Side-chain replacements in a minibinder against a bacterial DUF4911 domain-containing protein

The starting design was a 76-residue minibinder that lay against its target, a bacterial DUF4911 domain-containing protein, mainly through its second helix. All structures and outcomes described here were computed, and none was measured in an assay.

Target sequence: MMIGERKKQFLVDRCGIGFFKAVLESYEDVAIFSVIDGDRGLIELIYPSAFEDDVRGIMADMANYGITFREVSDVQ

Starting design: ETEFERLVDATLSGDDRIDAYLMLAWFRDNLYTPSAEVAREGGRNVLNLSFRRVNPDGTVKEVNDTFEDVNVAALQ

Predicted complex (target, then binder):
């Protein structure tokens, strides 16, 4: 079974961008993080599909600290 | 009030301060020891944040972040 890469964009409050970057750095090689538009809070994650649950878990953990993510593809 | 909190409060504001406090909360909950230092780099003041943990296998994980061009007028 072939497992590919995932490339997703999210909106997050600007005050959470630095926090998310630091949290991702605490995990080895889970995802590539990029700021697409810092003023809008638009970021991009690239990660192997095998790490989908890890990435989602990190985002869920951050929600416990008041930072949530809205996936851009859900906005049609 | 810890030294980390004192330096953050004295040098950061707005979204940067919120980011720093979110990092503090998350990394403490994940058993990292926080530290902060104001330094001069290239003729400007920076705030260096560091979060350090010794893993059960004895290895050290360290996450670092820097806020550039911070205001130090409120220190001392």
């Amino acid at each position: 079974m072939m497992i590919g890469e995932r490339k997703k964009q999210f909106l997050v409050d600007r005050c959470g961008i630095g926090f998310f970057k630091a949290v991702l750095e605490s995990y080895e090689d889970v995802a590539i993080f990029s700021v697409i538009d810092g003023d809008r809070g638009l970021i991009e994650l690239i990660y192997p599909s095998a790490f989908e649950d890890d990435v989602r878990g990190i985002m869920a953990d951050m929600a416990n600290y008041g930072i949530t993510f809205r996936e851009v593809s859900d906005v049609q | 009030e810890t030294e980390f909190e004192r330096l953050v409060d004295a040098t950061l504001s707005g979204d940067d301060r919120i980011d720093a406090y979110l990092m503090l909360a998350w990394f403490r909950d994940n058993l990292y020891t926080p530290s902060a230092e104001v330094a001069r780099e290239g003729g400007r003041n920076v705030l260096n944040l560091s979060f350090r943990r010794v893993n059960p296998d004895g290895t050290v994980k360290e996450v670092n972040d820097t806020f550039e061009d911070v205001n130090v007028a409120a220190l001392q």

At one end of the binder's helix, Asp15 formed a salt bridge with target Arg14, and Asp19 hydrogen-bonded to the backbone of target Gly18 and Phe19. Leu22, Met23, Trp26 and Phe27 covered a largely nonpolar surface around target Phe19 and Ala22, while Ala25 and Asp29 met target Tyr65. From the third strand, Lys61 and Val63 reached the region of target Glu25 and Ser26. Each step altered the best design so far, called the parent, and was compared with it. Residues belong to the binder unless marked as the target's.

The first step was Asn30Arg, in the second helix, where the asparagine had no steady contact with the target. The bottom line was improved predicted binding. Arg30 hydrogen-bonded to target Tyr65, and Trp26 gained packing against target Asp61 and Met62 while leaving Ser26. The longer side chain probably bridged a gap that asparagine could not span. This variant became the parent.

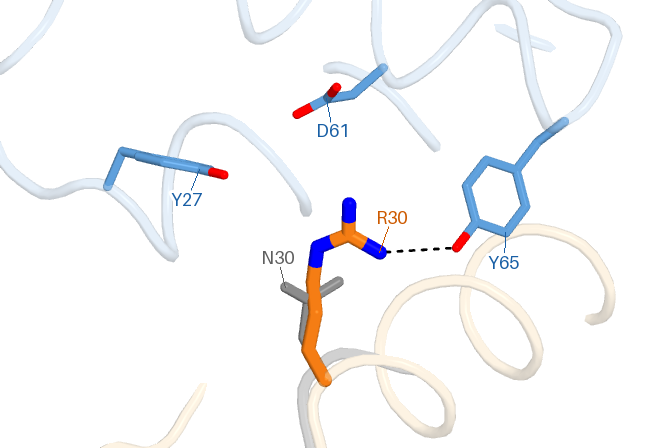
Asn30Arg with target Tyr27, Asp61 and Tyr65, with the old side chain in gray, the new one in orange and target residues in blue. Dashes in these pictures mark polar contacts in a single prediction; the discussion ignores those that don't recur across predictions.

Step 2 combined Trp26Phe + Phe67Tyr + Asn71Asp. Trp26 had packed against target Phe19, Val23, Tyr27, Asp61, Met62 and Tyr65, whereas Phe67 in the third strand and Asn71 in a loop had no lasting contacts. The consequence was weakened binding in the model. Phe26 retained only target Phe19, Val23 and Tyr65, and Met23 lost target Gly18. The smaller ring plausibly filled the site less well, although its effect was not isolated.

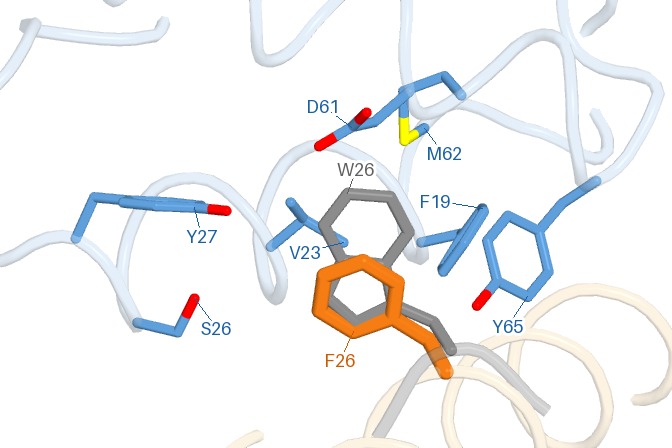
Trp26Phe with target Phe19, Val23, Ser26, Tyr27, Asp61, Met62 and Tyr65.

Step 3 introduced Asp15Leu + Ala25Met + Asp29Ile. Asp15 had paired with target Arg14 and touched Cys15, while Ala25 packed against target Tyr65 and Asp29 hydrogen-bonded to it. The combination appeared highly unfavorable to predicted binding, and the binder could not be placed reliably. Removal of the polar anchors or crowding by methionine could each have contributed.

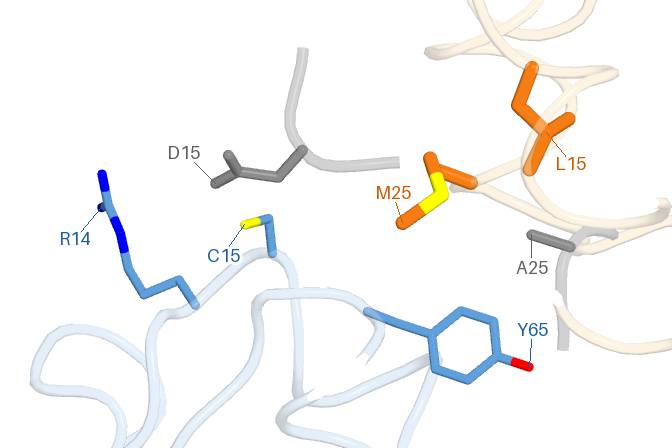
Ala25Met and Asp15Leu, overlaid on the parent's pose, with target Arg14, Cys15 and Tyr65.

Step 4 made the single replacement Asp29Ser, at the aspartate hydrogen-bonded to target Tyr65. It greatly weakened predicted binding to the target. Ser29 held no steady contact, and the losses spread: Ala25 left target Tyr65, Trp26 left target Asp61, and Asp19 lost its bond to the backbone of target Phe19. This suggested that the aspartate helped to seat the whole helix.

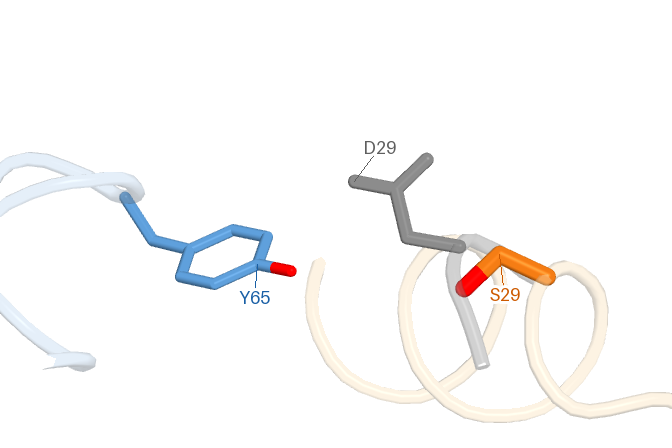
Asp29Ser with target Tyr65.

Step 5 tested Asp15Glu + Ile18Arg + Trp26Tyr. Asp15 and Ile18 had both touched target Cys15, with Asp15 also bridging to target Arg14, and Trp26 had spanned the site between target Phe19 and Tyr65. Once these replacements were made, the modelled interaction was undermined. Glu15 and Arg18 still touched target Cys15, but the salt bridge was gone. Tyr26 gained a hydrogen bond to target Tyr27 and lost Asp61, while the Asp19 bond to target Phe19 and the Ala25 contact with target Tyr65 disappeared. The new bond evidently did not offset these losses.

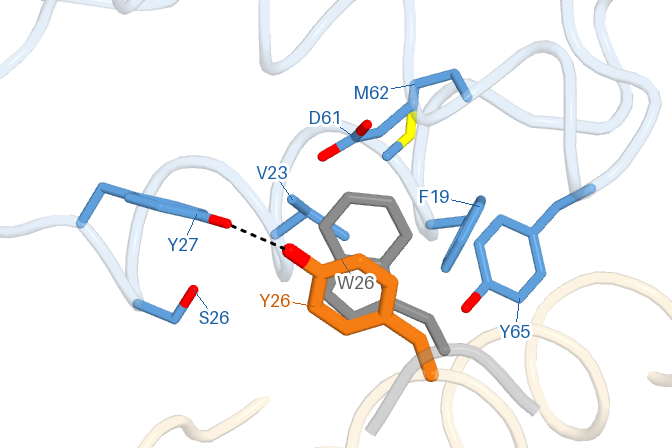
Trp26Tyr with target Phe19, Val23, Ser26, Tyr27, Asp61, Met62 and Tyr65.

Step 6 comprised Ala25Phe + Asp29Glu + Tyr32His. Ala25 and Asp29 had both engaged target Tyr65, and the loop residue Tyr32 had only grazed target Ser26. The net result was much poorer predicted binding, with no dependable arrangement of the complex. Lengthening both side chains beside target Tyr65 may have crowded it.

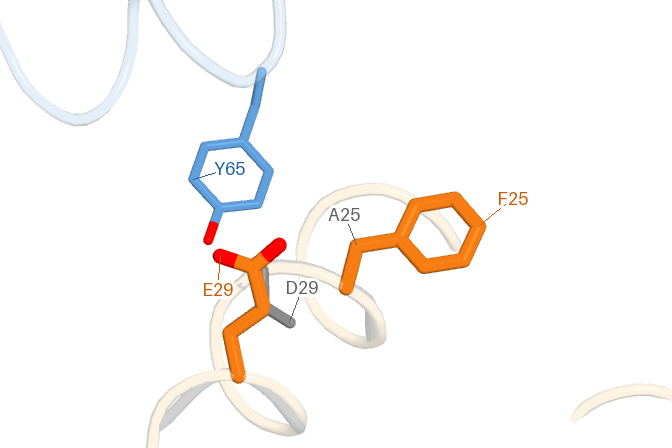
Ala25Phe and Asp29Glu, superposed on the parent's pose, with target Tyr65.

Step 7 was Arg17Leu + Asn71Asp + Ala73Ser, involving one helical and two loop residues, none in regular contact with the target. The consequence was sharply weakened binding in the prediction, which left the binder's position uncertain. The contacts did not explain this result.

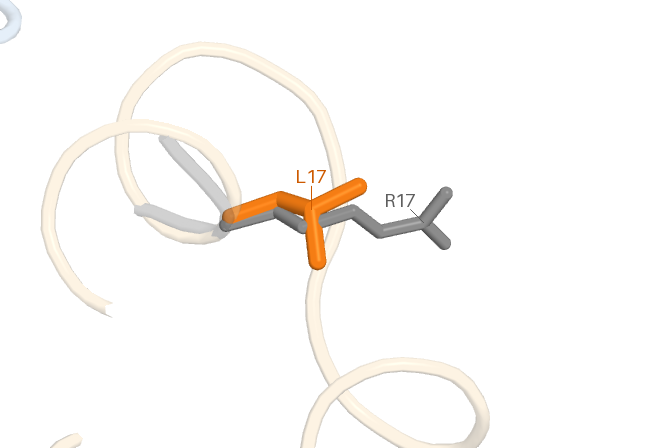
Arg17Leu, overlaid on the parent's pose, with no target residue near enough to be drawn.

Step 8 made Leu49Ala in the second strand, where the leucine likewise had no steady target contact. This replacement seemed strongly unfavorable to computed binding, and no reliable complex emerged. Interface contacts offered no explanation, but the leucine may have supported the binder's own fold.

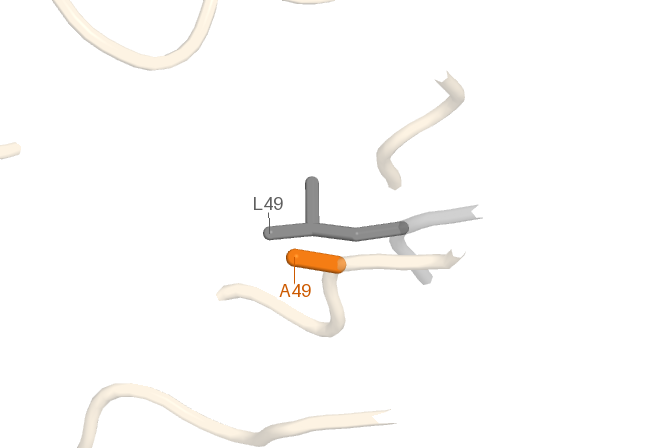
Leu49Ala, with no target residue close enough to appear.

Step 9 joined Trp26Lys + Asp29Gln + Asp65Ser. Trp26 had filled its broad site, Asp29 had bonded to target Tyr65, and Asp65 in the third strand had brushed target Gly18 and Ala22. The set severely weakened predicted binding, and the docking became uncertain. A charged, flexible lysine would be a poor substitute for an indole among nonpolar residues, though it could not be blamed alone.

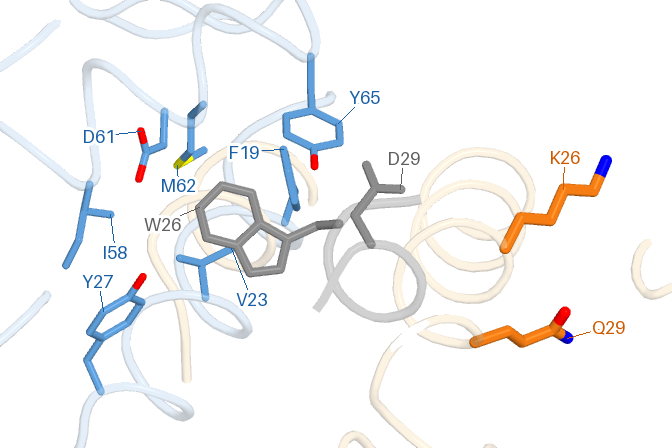
Trp26Lys and Asp29Gln, laid onto the parent's pose, with target Phe19, Val23, Tyr27, Ile58, Asp61, Met62 and Tyr65.

Step 10 brought together Asp65Ser + Phe67Tyr + Ala73Ser. Of the old residues, only Asp65 had reached the target, lightly touching its Gly18 and Ala22. With these replacements, the predicted interaction was strengthened. None of the new side chains made a steady target contact, so the contacts did not account for the gain. Removing a charge near a nonpolar surface may have helped, but no replacement was tested alone. All three joined Arg30 in the new parent.

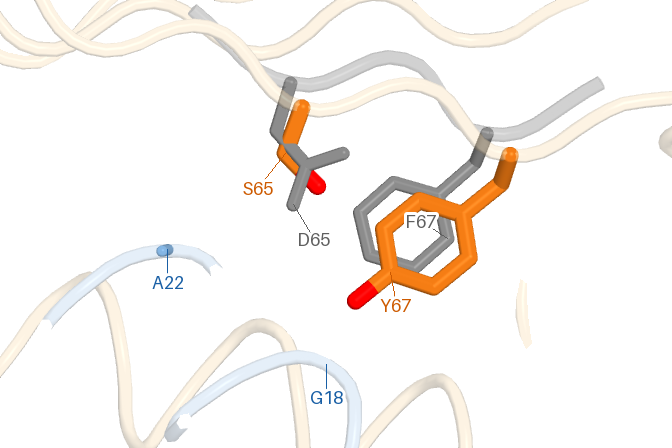
Asp65Ser and Phe67Tyr with target Gly18 and Ala22.

Step 11 applied Leu22Ile + Trp26Met + Asp29Glu. Leu22 had rested on target Phe19 and Ile67, Trp26 on target Phe19, Val23, Asp61, Met62 and Tyr65, and Asp29 had both bonded to and packed against target Tyr65. The bottom line was far poorer predicted binding, without a well-defined complex. The replacements kept the nonpolar or acidic character of each position, which suggested that shape mattered as well.

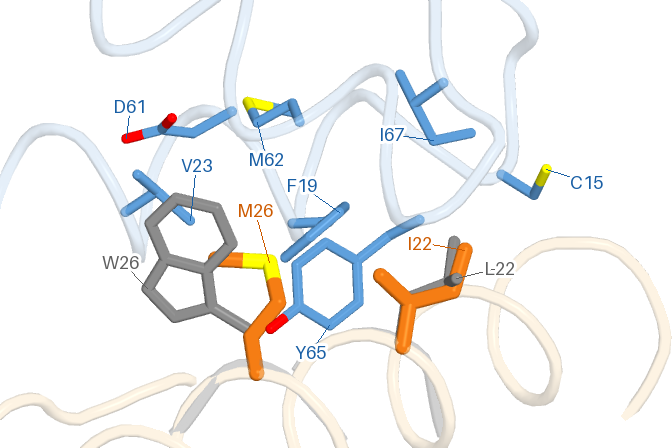
Trp26Met and Leu22Ile, overlaid on the parent's pose, with target Cys15, Phe19, Val23, Asp61, Met62, Tyr65 and Ile67.

Step 12 was Met23Ala + Trp26Leu + Tyr32Gln. Met23 had covered target Gly18, Phe19 and Ala22, Trp26 had occupied the adjoining site, and Tyr32 had just reached target Ser26. The consequence was greatly weakened modelled binding, and the binder found no trustworthy placement. Shrinking both central side chains probably removed much of the nonpolar packing.

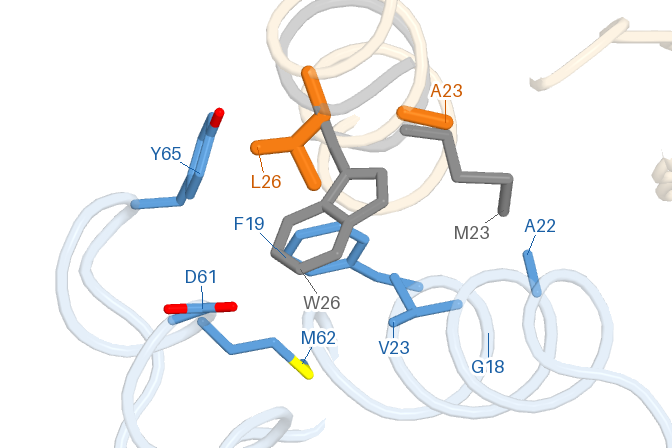
Trp26Leu and Met23Ala, superposed on the parent's pose, with target Gly18, Phe19, Ala22, Val23, Asp61, Met62 and Tyr65.

Step 13 made Leu22Trp, at the leucine lying on target Phe19 and Ile67. It seemed essentially inconsequential for predicted binding. Trp22 kept those contacts, added target Cys15, Gly16, Tyr65 and Gly66, and hydrogen-bonded to the backbone of target Tyr65. However, Met23 lost target Gly18 and Val63 lost target Glu25, so the gains may have been offset elsewhere. The parent, with Leu22, was retained.

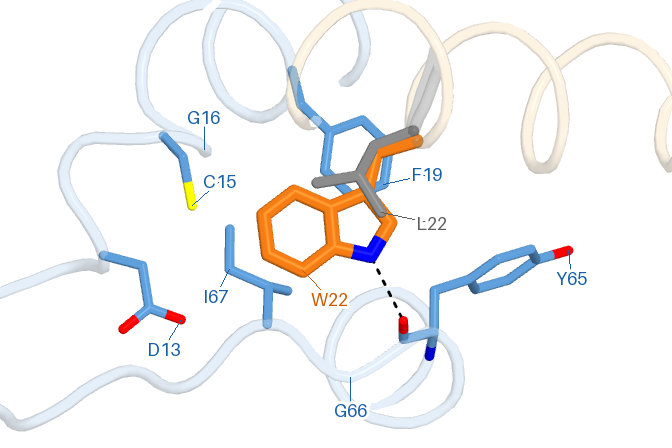
Leu22Trp with target Asp13, Cys15, Gly16, Phe19, Tyr65, Gly66 and Ile67.

Step 14 combined Arg30His + Ser65Asp + Asn71Asp. Arg30 had hydrogen-bonded to target Tyr65, while Ser65 and Asn71 had no persistent contacts. The combination greatly weakened computed binding to the target. His30 only grazed target Tyr65, and the restored Asp65 brushed target Gly18. The lost hydrogen bond was a plausible cause, but the added negative charges could also have contributed.

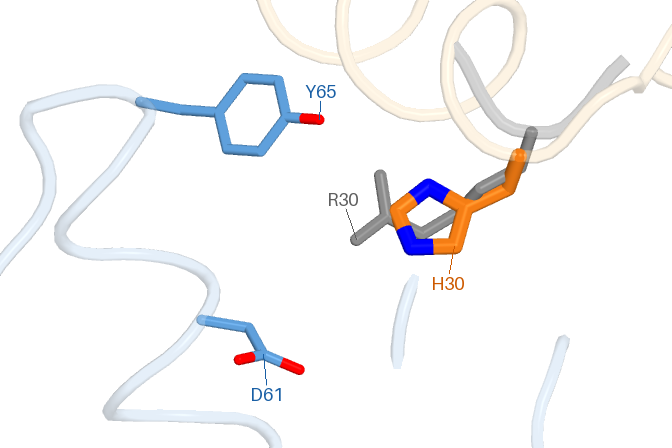
Arg30His with target Asp61 and Tyr65.

Step 15 was Asp29Ala, at the residue that bonded to and packed against target Tyr65. Once it was made, the predicted interaction was severely undermined. Ala29 had no steady contact. Trp26 gained target Tyr27 but lost Asp61, Met23 left target Gly18, and Asp19 lost its bond to target Phe19. As with serine, a small uncharged side chain apparently could not hold the helix in place.

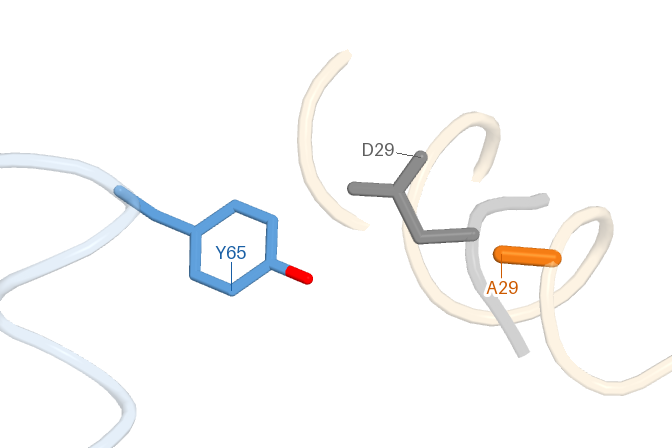
Asp29Ala with target Tyr65.

Step 16 made Asp29Gln, starting from the same contacts with target Tyr65. The net result was much poorer predicted binding. Gln29 kept the hydrogen bond but not the packing, and Met23 lost target Gly18. A hydrogen bond alone was therefore insufficient, and the charge or compact geometry of aspartate, or both, probably mattered.

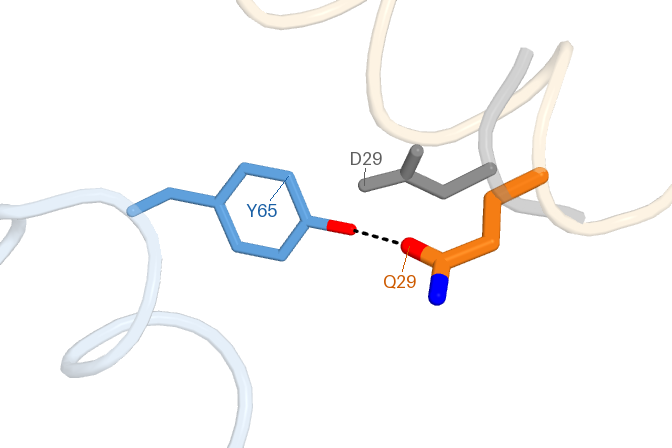
Asp29Gln with target Tyr65.

The best design overall was that of step 10, carrying Asn30Arg + Asp65Ser + Phe67Tyr + Ala73Ser. It was predicted to bind far better than the starting design, and its interface was modelled with confidence.

Final design: ETEFERLVDATLSGDDRIDAYLMLAWFRDRLYTPSAEVAREGGRNVLNLSFRRVNPDGTVKEVNSTYEDVNVSALQ

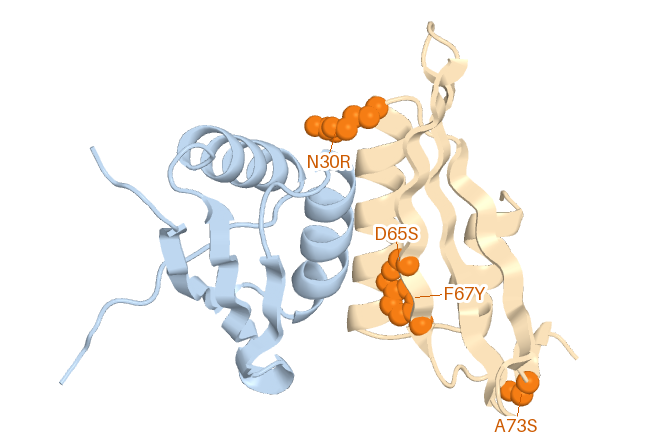
The whole final complex, with the target in pale blue, the binder in pale orange and the side chains that differ from the start as orange spheres.

For this target, the predictions favored a helix with a nonpolar center and polar anchors at both ends. At target Tyr65, they favored aspartate at binder position 29 and the long hydrogen-bond donor arginine at 30, beside a small Ala25. In the center, Trp26 covered target Phe19, Val23 and Met62, flanked by Met23, Phe27 and the strand residue Val63. Position 22 accepted leucine or tryptophan. At the other end, the favored designs kept Asp15 paired with target Arg14, Ile18 on target Cys15, and Asp19 bonded to the target backbone.

The predictions argued most directly against serine, alanine or glutamine at position 29, and against trimming Leu49 despite its lack of target contacts. Replacing Trp26 or Asp15, enlarging Ala25 and introducing Asp71 also accompanied poorer predicted binding, although only in combinations. Ser65, Tyr67 and Ser73 were favored as a set, and additional contacts did not by themselves ensure a better prediction.